Engineer: The target is an ABM domain-containing protein from Methanosarcinaceae.

Target sequence: MTIRVVAKNQVKPEKVQEFMGLCKNLVEETLKEEGCIEYGVYQELENPEALTMLEEWKDESSLDEHLKSNHFREIFPLLSECLEKETEISICRKKL

Starting minibinder: SEELREEYERLLEKAIAEFPPDAARQALLRILARYGAPGNPDAIDEIRRIFEEIKAEVEAEQQ

The two are predicted to dock like this:
């Protein structure tokens, strides 16, 4: 059963371009991970500062390897500095 | 801040090294969520509290 991750970010308006640049690098490295099925960044149509990571992982172990990876641990703190508030993260098992 | 970054990294390395995989994931996610709250004056104390809470749960389950 695959694992879906939804991570919602509210980015400071003046930091959106910096956030997207960091995300580009994170996405490039993450898509090389064996267990990564999907990893992308989506901008809300009516709130351009609201950027959501939509991810899909083969299993929980694959997600755990991602969270321990050098590219995640190096980039996530920089992404976090761009935020108005904490990232809202939901980790879900696909049921249907 | 540099102090928050150093503590964040210290706690994550400890969780990866010392916790079973599911507990390490909980630590990473909960600590990362608090780290992403800029302007929080209590962030260091909060990530320490989260780490200790998970550690206590791990120790209880191992008994």
């Amino acid at each position: 059963m695959t694992i879906r991750v939804v991570a919602k970010n509210q980015v400071k308006p003046e930091k959106v371009q910096e956030f997207m640049g960091l995300c580009k690098n994170l996405v490039e490295e993450t898509l090389k991970e064996e267990g990564c099925i999907e990893y992308g960044v989506y901008q809300e149509l009516e709130n351009p500062e609201a950027l959501t990571m939509l991810e899909e992982w083969k299993d929980e172990s694959s997600l755990d390897e991602h969270l321990k990876s050098n590219h995640f641990r190096e980039i996530f703190p920089l992404l976090s500095e761009c935020l108005e508030k904490e990232t809202e993260i939901s980790i879900c098992r696909k049921k249907l | 801040s540099e102090e928050l970054r150093e503590e964040y990294e210290r706690l994550l390395e400890k969780a990866i090294a010392e916790f079973p995989p599911d507990a390490a994931r909980q630590a990473l996610l909960r600590i990362l969520a608090r780290y992403g709250a800029p302007g929080n004056p209590d962030a260091i104390d909060e990530i320490r509290r989260i780490f200790e809470e998970i550690k206590a749960e791990v120790e209880a389950e191992q008994q």

Analyst: Every structure and effect described here is computed rather than measured.

Engineer: What does p.Glu13Asp/p.Arg25Leu/p.Leu28Arg/p.Ala37Val do to the binder?

Analyst: Glu13 forms a salt bridge with target Arg73, and Arg25 with target Glu60 and Asp64. Leu28 rests against target Leu67, while Ala37 has no steady partner. The mutant ranks worse and cannot be placed reliably. Swapping charged and nonpolar side chains on helix 2 probably mismatches both with their partners.

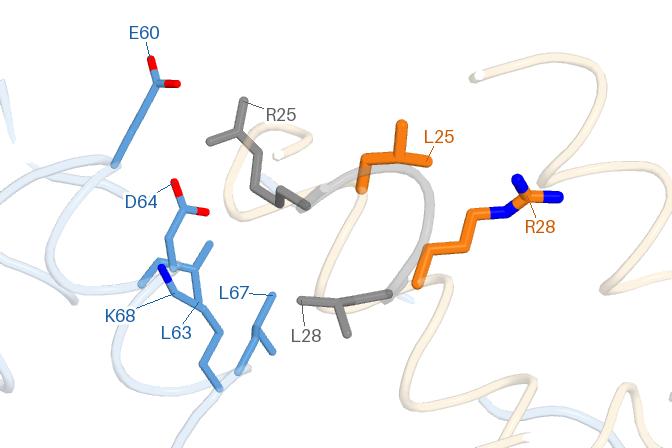
Binder p.Arg25Leu/p.Leu28Arg overlaid near target Glu60, Asp64 and Leu67, with old side chains gray, new ones orange and target residues blue. In every panel, a dashed line is a polar contact in that particular model; the text goes by what most predictions agree on, which may be fewer bonds.

Engineer: And p.Pro21Tyr/p.Gly36Tyr?

Analyst: Pro21, in helix 2, grazes target Asp64, and loop residue Gly36 grazes target Ser80. Predicted affinity decreases. The pose is uncertain, but the rings may be too bulky.

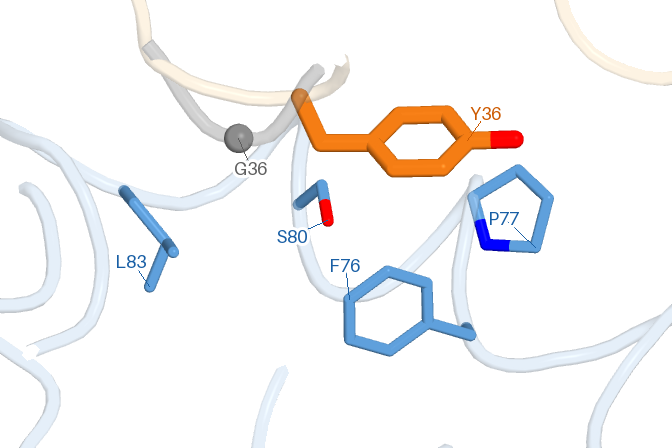
Binder p.Gly36Tyr beside target Phe76, Pro77 and Ser80.

Engineer: What about p.Ile16Glu/p.Arg30Thr/p.Arg34Thr/p.Gly36Leu?

Analyst: Ile16 leans on target Lys68, Arg34 pairs with target Glu86, Gly36 skims target Ser80, and Arg30 makes no lasting contact. This scores below the incumbent, without a dependable pose. Lost packing or a crowded loop could be responsible.

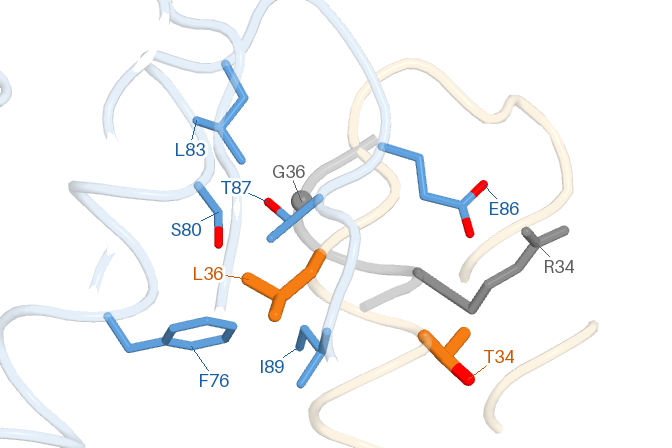
Binder p.Arg34Thr/p.Gly36Leu near target Ser80 and Glu86.

Engineer: How does p.Arg25Val/p.Leu32Tyr fare?

Analyst: Arg25 bridges the target's two acids, and Leu32, further along helix 2, nestles against target Phe72 and Phe76. The pair is predicted to diminish binding. Placement is unclear, though valine cannot form salt bridges and tyrosine's hydroxyl may suit the nonpolar patch poorly.

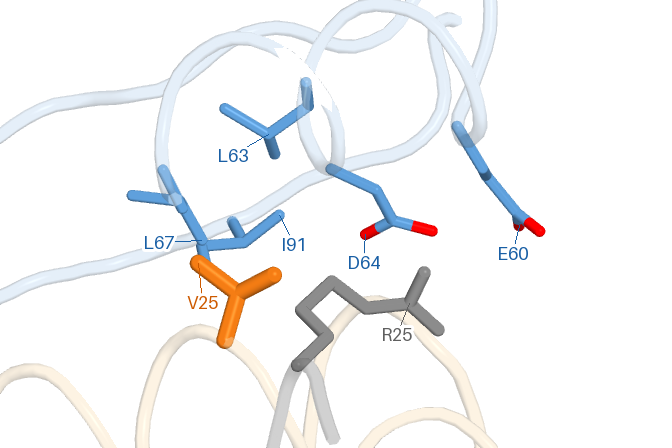
Binder p.Arg25Val facing target Glu60 and Asp64.

Engineer: What happens with p.Arg25Lys/p.Arg34His?

Analyst: Both arginines pair with target acids. The change is computed to be unfavorable, leaving the contacts unresolved. Lysine keeps the charge but may span two carboxylates less well than arginine; the histidine could also be responsible.

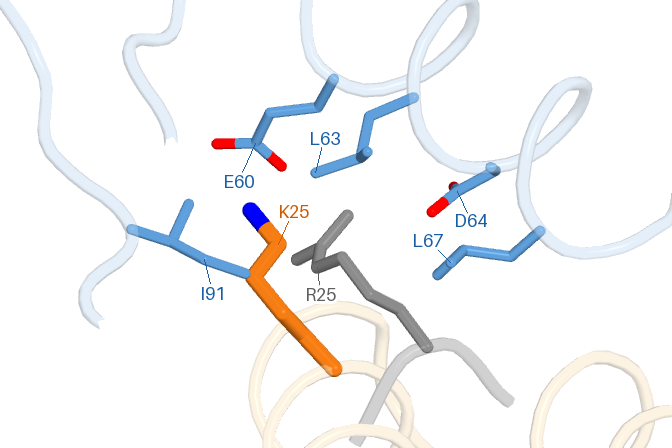
Binder p.Arg25Lys with target Glu60, Asp64 and Ile91.

Engineer: And p.Tyr8Glu/p.Glu13Arg/p.Arg25Lys/p.Gly36Asp?

Analyst: Tyr8 and Gly36 lightly touch target Pro77 and Ser80, respectively, while Glu13 and Arg25 make their salt bridges. The mutant ranks far worse. No trustworthy pose emerges, but repulsion between the new Arg13 and target Arg73 plausibly contributes.

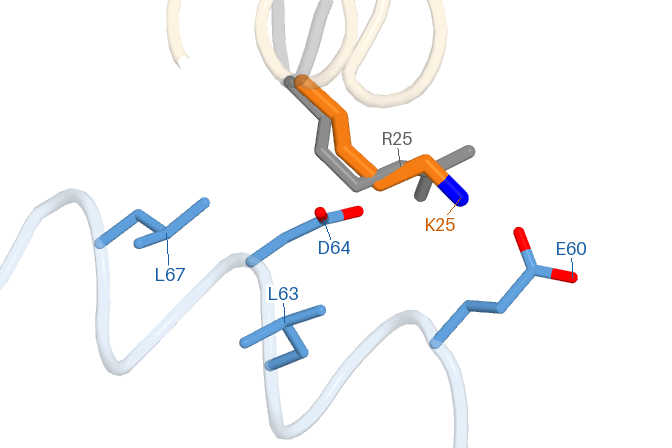
Binder p.Arg25Lys overlaid near target Glu60, Asp64 and Leu67.

Engineer: What about p.Leu29Gln/p.Leu32Tyr?

Analyst: Leu29 sits against target Leu67 and Ile89, and Leu32 against the target's two phenylalanines. Predicted affinity decreases sharply. The new contacts are uncertain, but burying polar groups in this hydrophobic patch is probably costly.

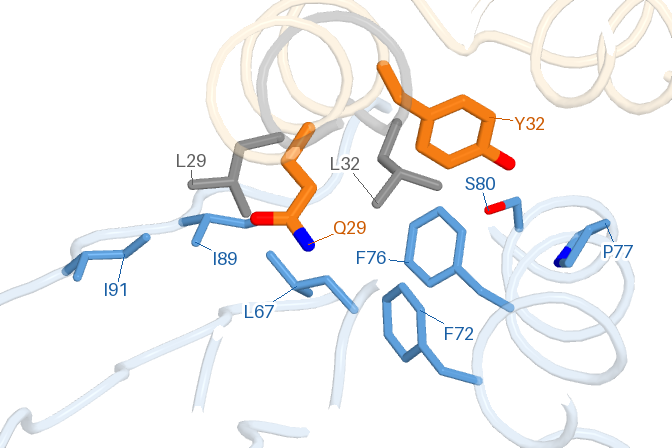
Binder p.Leu29Gln/p.Leu32Tyr overlaid near target Leu67, Phe72, Phe76 and Ile89.

Engineer: What comes of p.Arg34Gln/p.Tyr35Pro?

Analyst: In the loop, Arg34 pairs with target Glu86 and Tyr35 lies against target Pro77. This scores above the incumbent and replaces it. Neither new residue steadily touches the target, so their contacts do not explain the gain. Proline might restrict the loop to a useful shape.

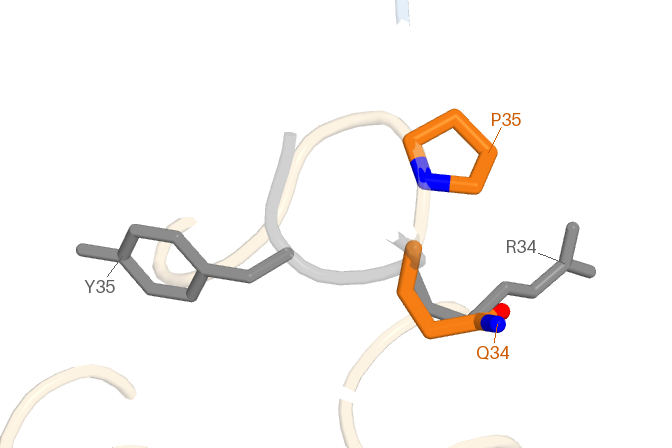
Binder p.Arg34Gln/p.Tyr35Pro in overlay, with no target residue close enough to draw.

Engineer: From there, p.Leu12Gln/p.Ile16Asp/p.Leu29Ile/p.Leu32Ile?

Analyst: Leu12 brushes target Arg73 and Ile16 meets target Lys68. Leu29 and Leu32 together now cover target Phe72, Arg73, Phe76, Pro77 and Ile89. The mutant scores far below the incumbent and has no reliable placement. Helix 1 loses nonpolar surface, and isoleucine's branching near the backbone may fit helix 2 poorly.

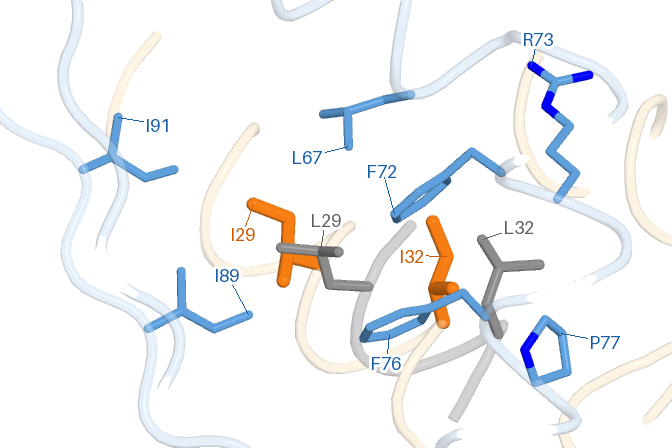
Binder p.Leu29Ile/p.Leu32Ile against target Phe72, Phe76 and Ile89.

Engineer: And p.Gly36Tyr alone?

Analyst: Gly36 now just reaches target Glu81. The substitution is predicted to diminish binding. Tyrosine does settle against target Pro77, but perhaps glycine's small size or backbone freedom is worth more than that contact.

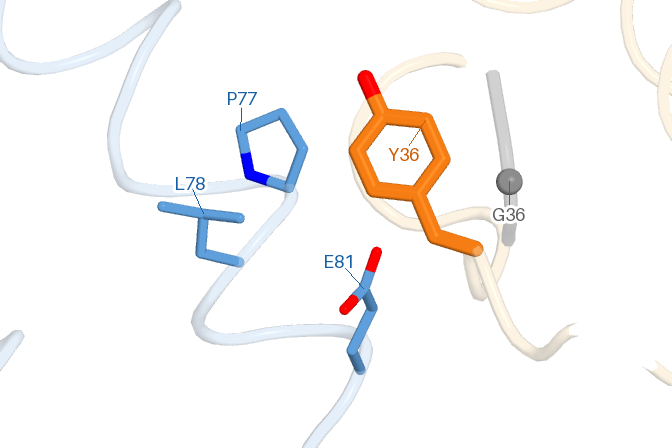
Binder p.Gly36Tyr near target Pro77, Leu78 and Glu81.

Engineer: What does p.Asp42Glu do?

Analyst: Asp42, in helix 3, has no stable target contact. Predicted affinity increases, and the substitution is kept. Glu42 has no such contact either, so the reason is unclear; glutamate's greater helix preference might steady the binder.

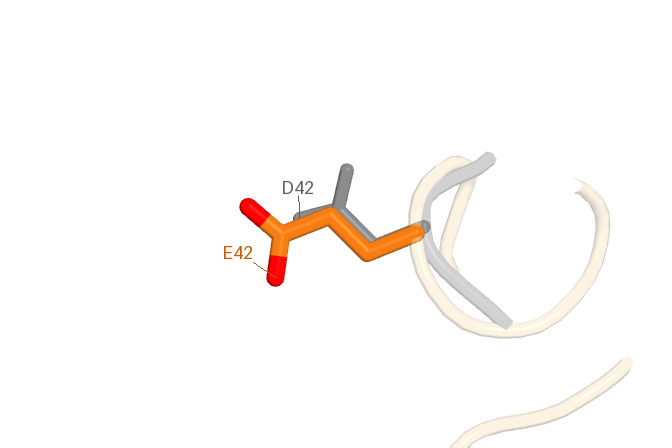
Binder p.Asp42Glu, with no target residue near enough to show.

Engineer: How about p.Glu13Pro/p.Pro21Val/p.Arg25Val/p.Leu28Ala?

Analyst: Glu13 and Arg25 hold their salt bridges, with Arg25 also lying along target Leu67 and Ile91. Pro21 skims target Asp64, and Leu28 meets target Leu67. The set is computed to be strongly unfavorable, with no settled pose. Removing those salt bridges and putting proline inside helix 1 are likely causes.

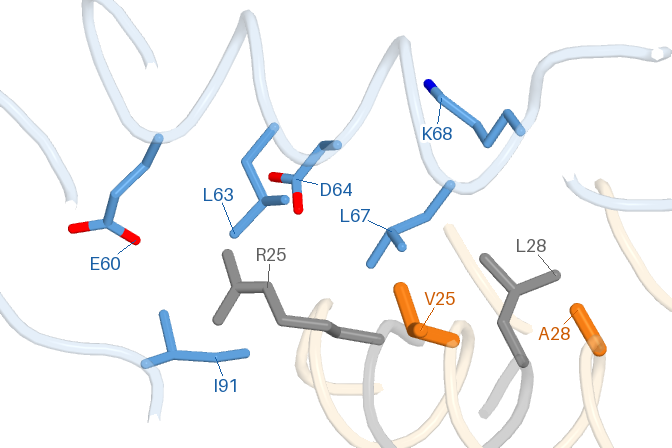
Binder p.Arg25Val/p.Leu28Ala overlaid near target Glu60, Asp64 and Leu67.

Engineer: And p.Ile16Thr/p.Arg25Leu/p.Leu29Lys/p.Leu32Phe?

Analyst: Ile16 contacts target Lys68, Arg25 the acidic pair, and both leucines the hydrophobic patch around target Phe72. This ranks far worse. Its geometry is uncertain, but a buried lysine and lost salt bridges could each contribute.

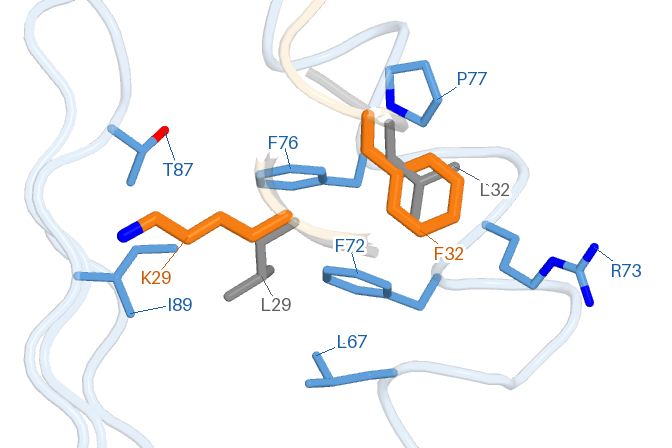
Binder p.Leu29Lys/p.Leu32Phe overlaid near target Phe72, Phe76 and Ile89.

Engineer: What about p.Glu9Met/p.Glu13Asp/p.Ala37Gly/p.Ile47Ala?

Analyst: Glu9 and Glu13, on helix 1, both pair with target Arg73. Ala37 in the loop and Ile47 in helix 3 lack steady target contacts. The mutant is predicted to boost binding greatly and becomes the incumbent.

The pose shifts. Met9 lies against target Arg73 and Pro77, Asp13 keeps the salt bridge, and Gly37 grazes target Pro77, Ser80 and Glu81. Binder Arg5 gains a salt bridge to target Glu81, and Tyr8 now presses on target Pro77. Leu29 trades target Phe72 for Leu67, while Arg25 and Leu28 lose their packing against target Ile91 and Leu67, respectively. The binder may seat better around target Pro77, though this mutant alone cannot assign credit.

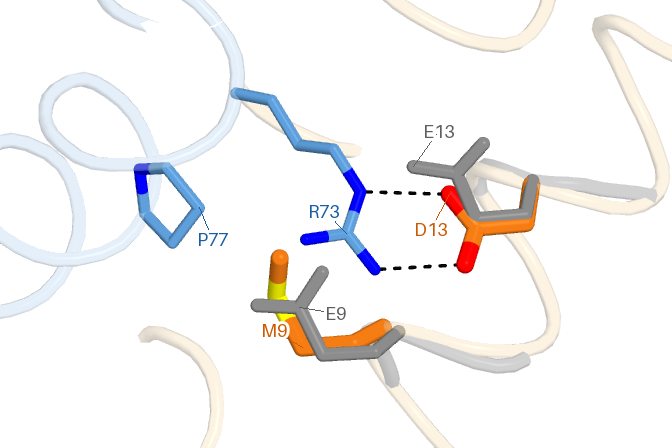
Binder p.Glu9Met/p.Glu13Asp overlaid near target Arg73 and Pro77.

Engineer: What happens with p.Gly37Ala?

Analyst: Gly37 lightly touches target Pro77, Ser80 and Glu81. With alanine restored, predicted affinity decreases steeply. Those light contacts persist, but binder Met9 loses its packing against target Pro77. This isolates glycine as important here, possibly because it permits a turn or close approach that a methyl group hinders.

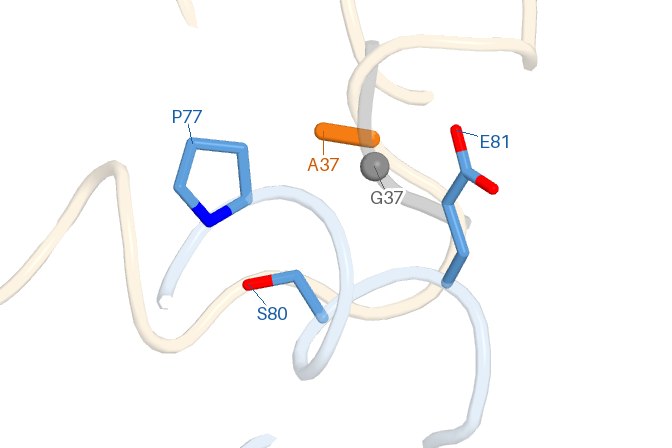
Binder p.Gly37Ala beside target Pro77, Ser80 and Glu81.

Engineer: And p.Leu28Tyr?

Analyst: Leu28 now only brushes target Leu67. The mutant scores below the incumbent. Tyrosine hydrogen-bonds to the backbone of target Leu67 and lies against that residue and target Phe72, so the contacts do not explain the loss.

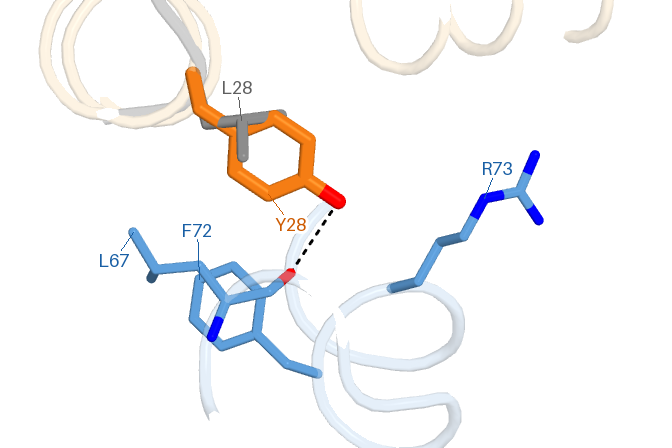
Binder p.Leu28Tyr near target Leu67, Phe72 and Arg73.

Engineer: Which design is best overall?

Analyst: The one carrying p.Glu9Met/p.Glu13Asp/p.Arg34Gln/p.Tyr35Pro/p.Ala37Gly/p.Asp42Glu/p.Ile47Ala. It ranks far better than the start, and its interface is confidently predicted.

Final sequence: SEELREEYMRLLDKAIAEFPPDAARQALLRILAQPGGPGNPEAIDEARRIFEEIKAEVEAEQQ

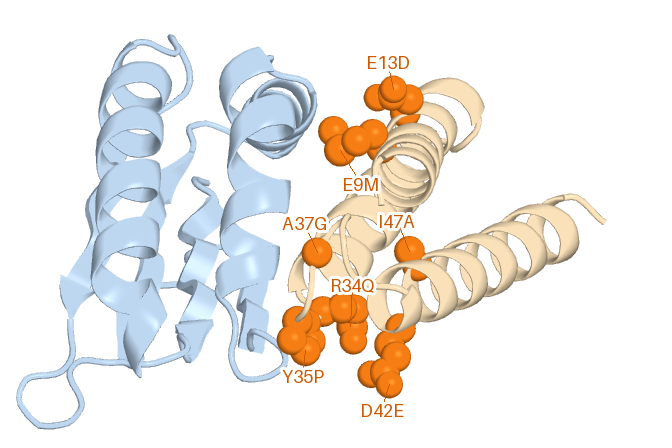
The final complex, with the target pale blue, the binder pale orange and side chains that differ from the start as orange spheres.

Engineer: What does this target want from a binder?

Analyst: The predictions favor a nonpolar center flanked by salt bridges. On helix 2, Leu29 covers target Leu67, Ile89 and Ile91, Leu32 covers target Phe72, Phe76 and Pro77, and Arg25 bridges target Glu60 and Asp64. On helix 1, Tyr8 and Met9 offer nonpolar surface to target Pro77, as Ile16 does to target Lys68, while Arg5 and Asp13 complement target Glu81 and Arg73.

In the favored loop, Gln34 hydrogen-bonds to target Glu86, Pro35 meets target Leu83, Lys85 and Glu86, and glycines occupy positions 36 and 37. Backbone hydrogen bonds join binder Ala33 to target Thr87 and binder Gly36 to target Ser80.

The predictions disfavor enlarging either glycine or placing tyrosine at binder position 28, even where contacts are added. Replacing Arg25 or making binder positions 29 and 32 polar also looks unfavorable, though that evidence comes only from combined substitutions.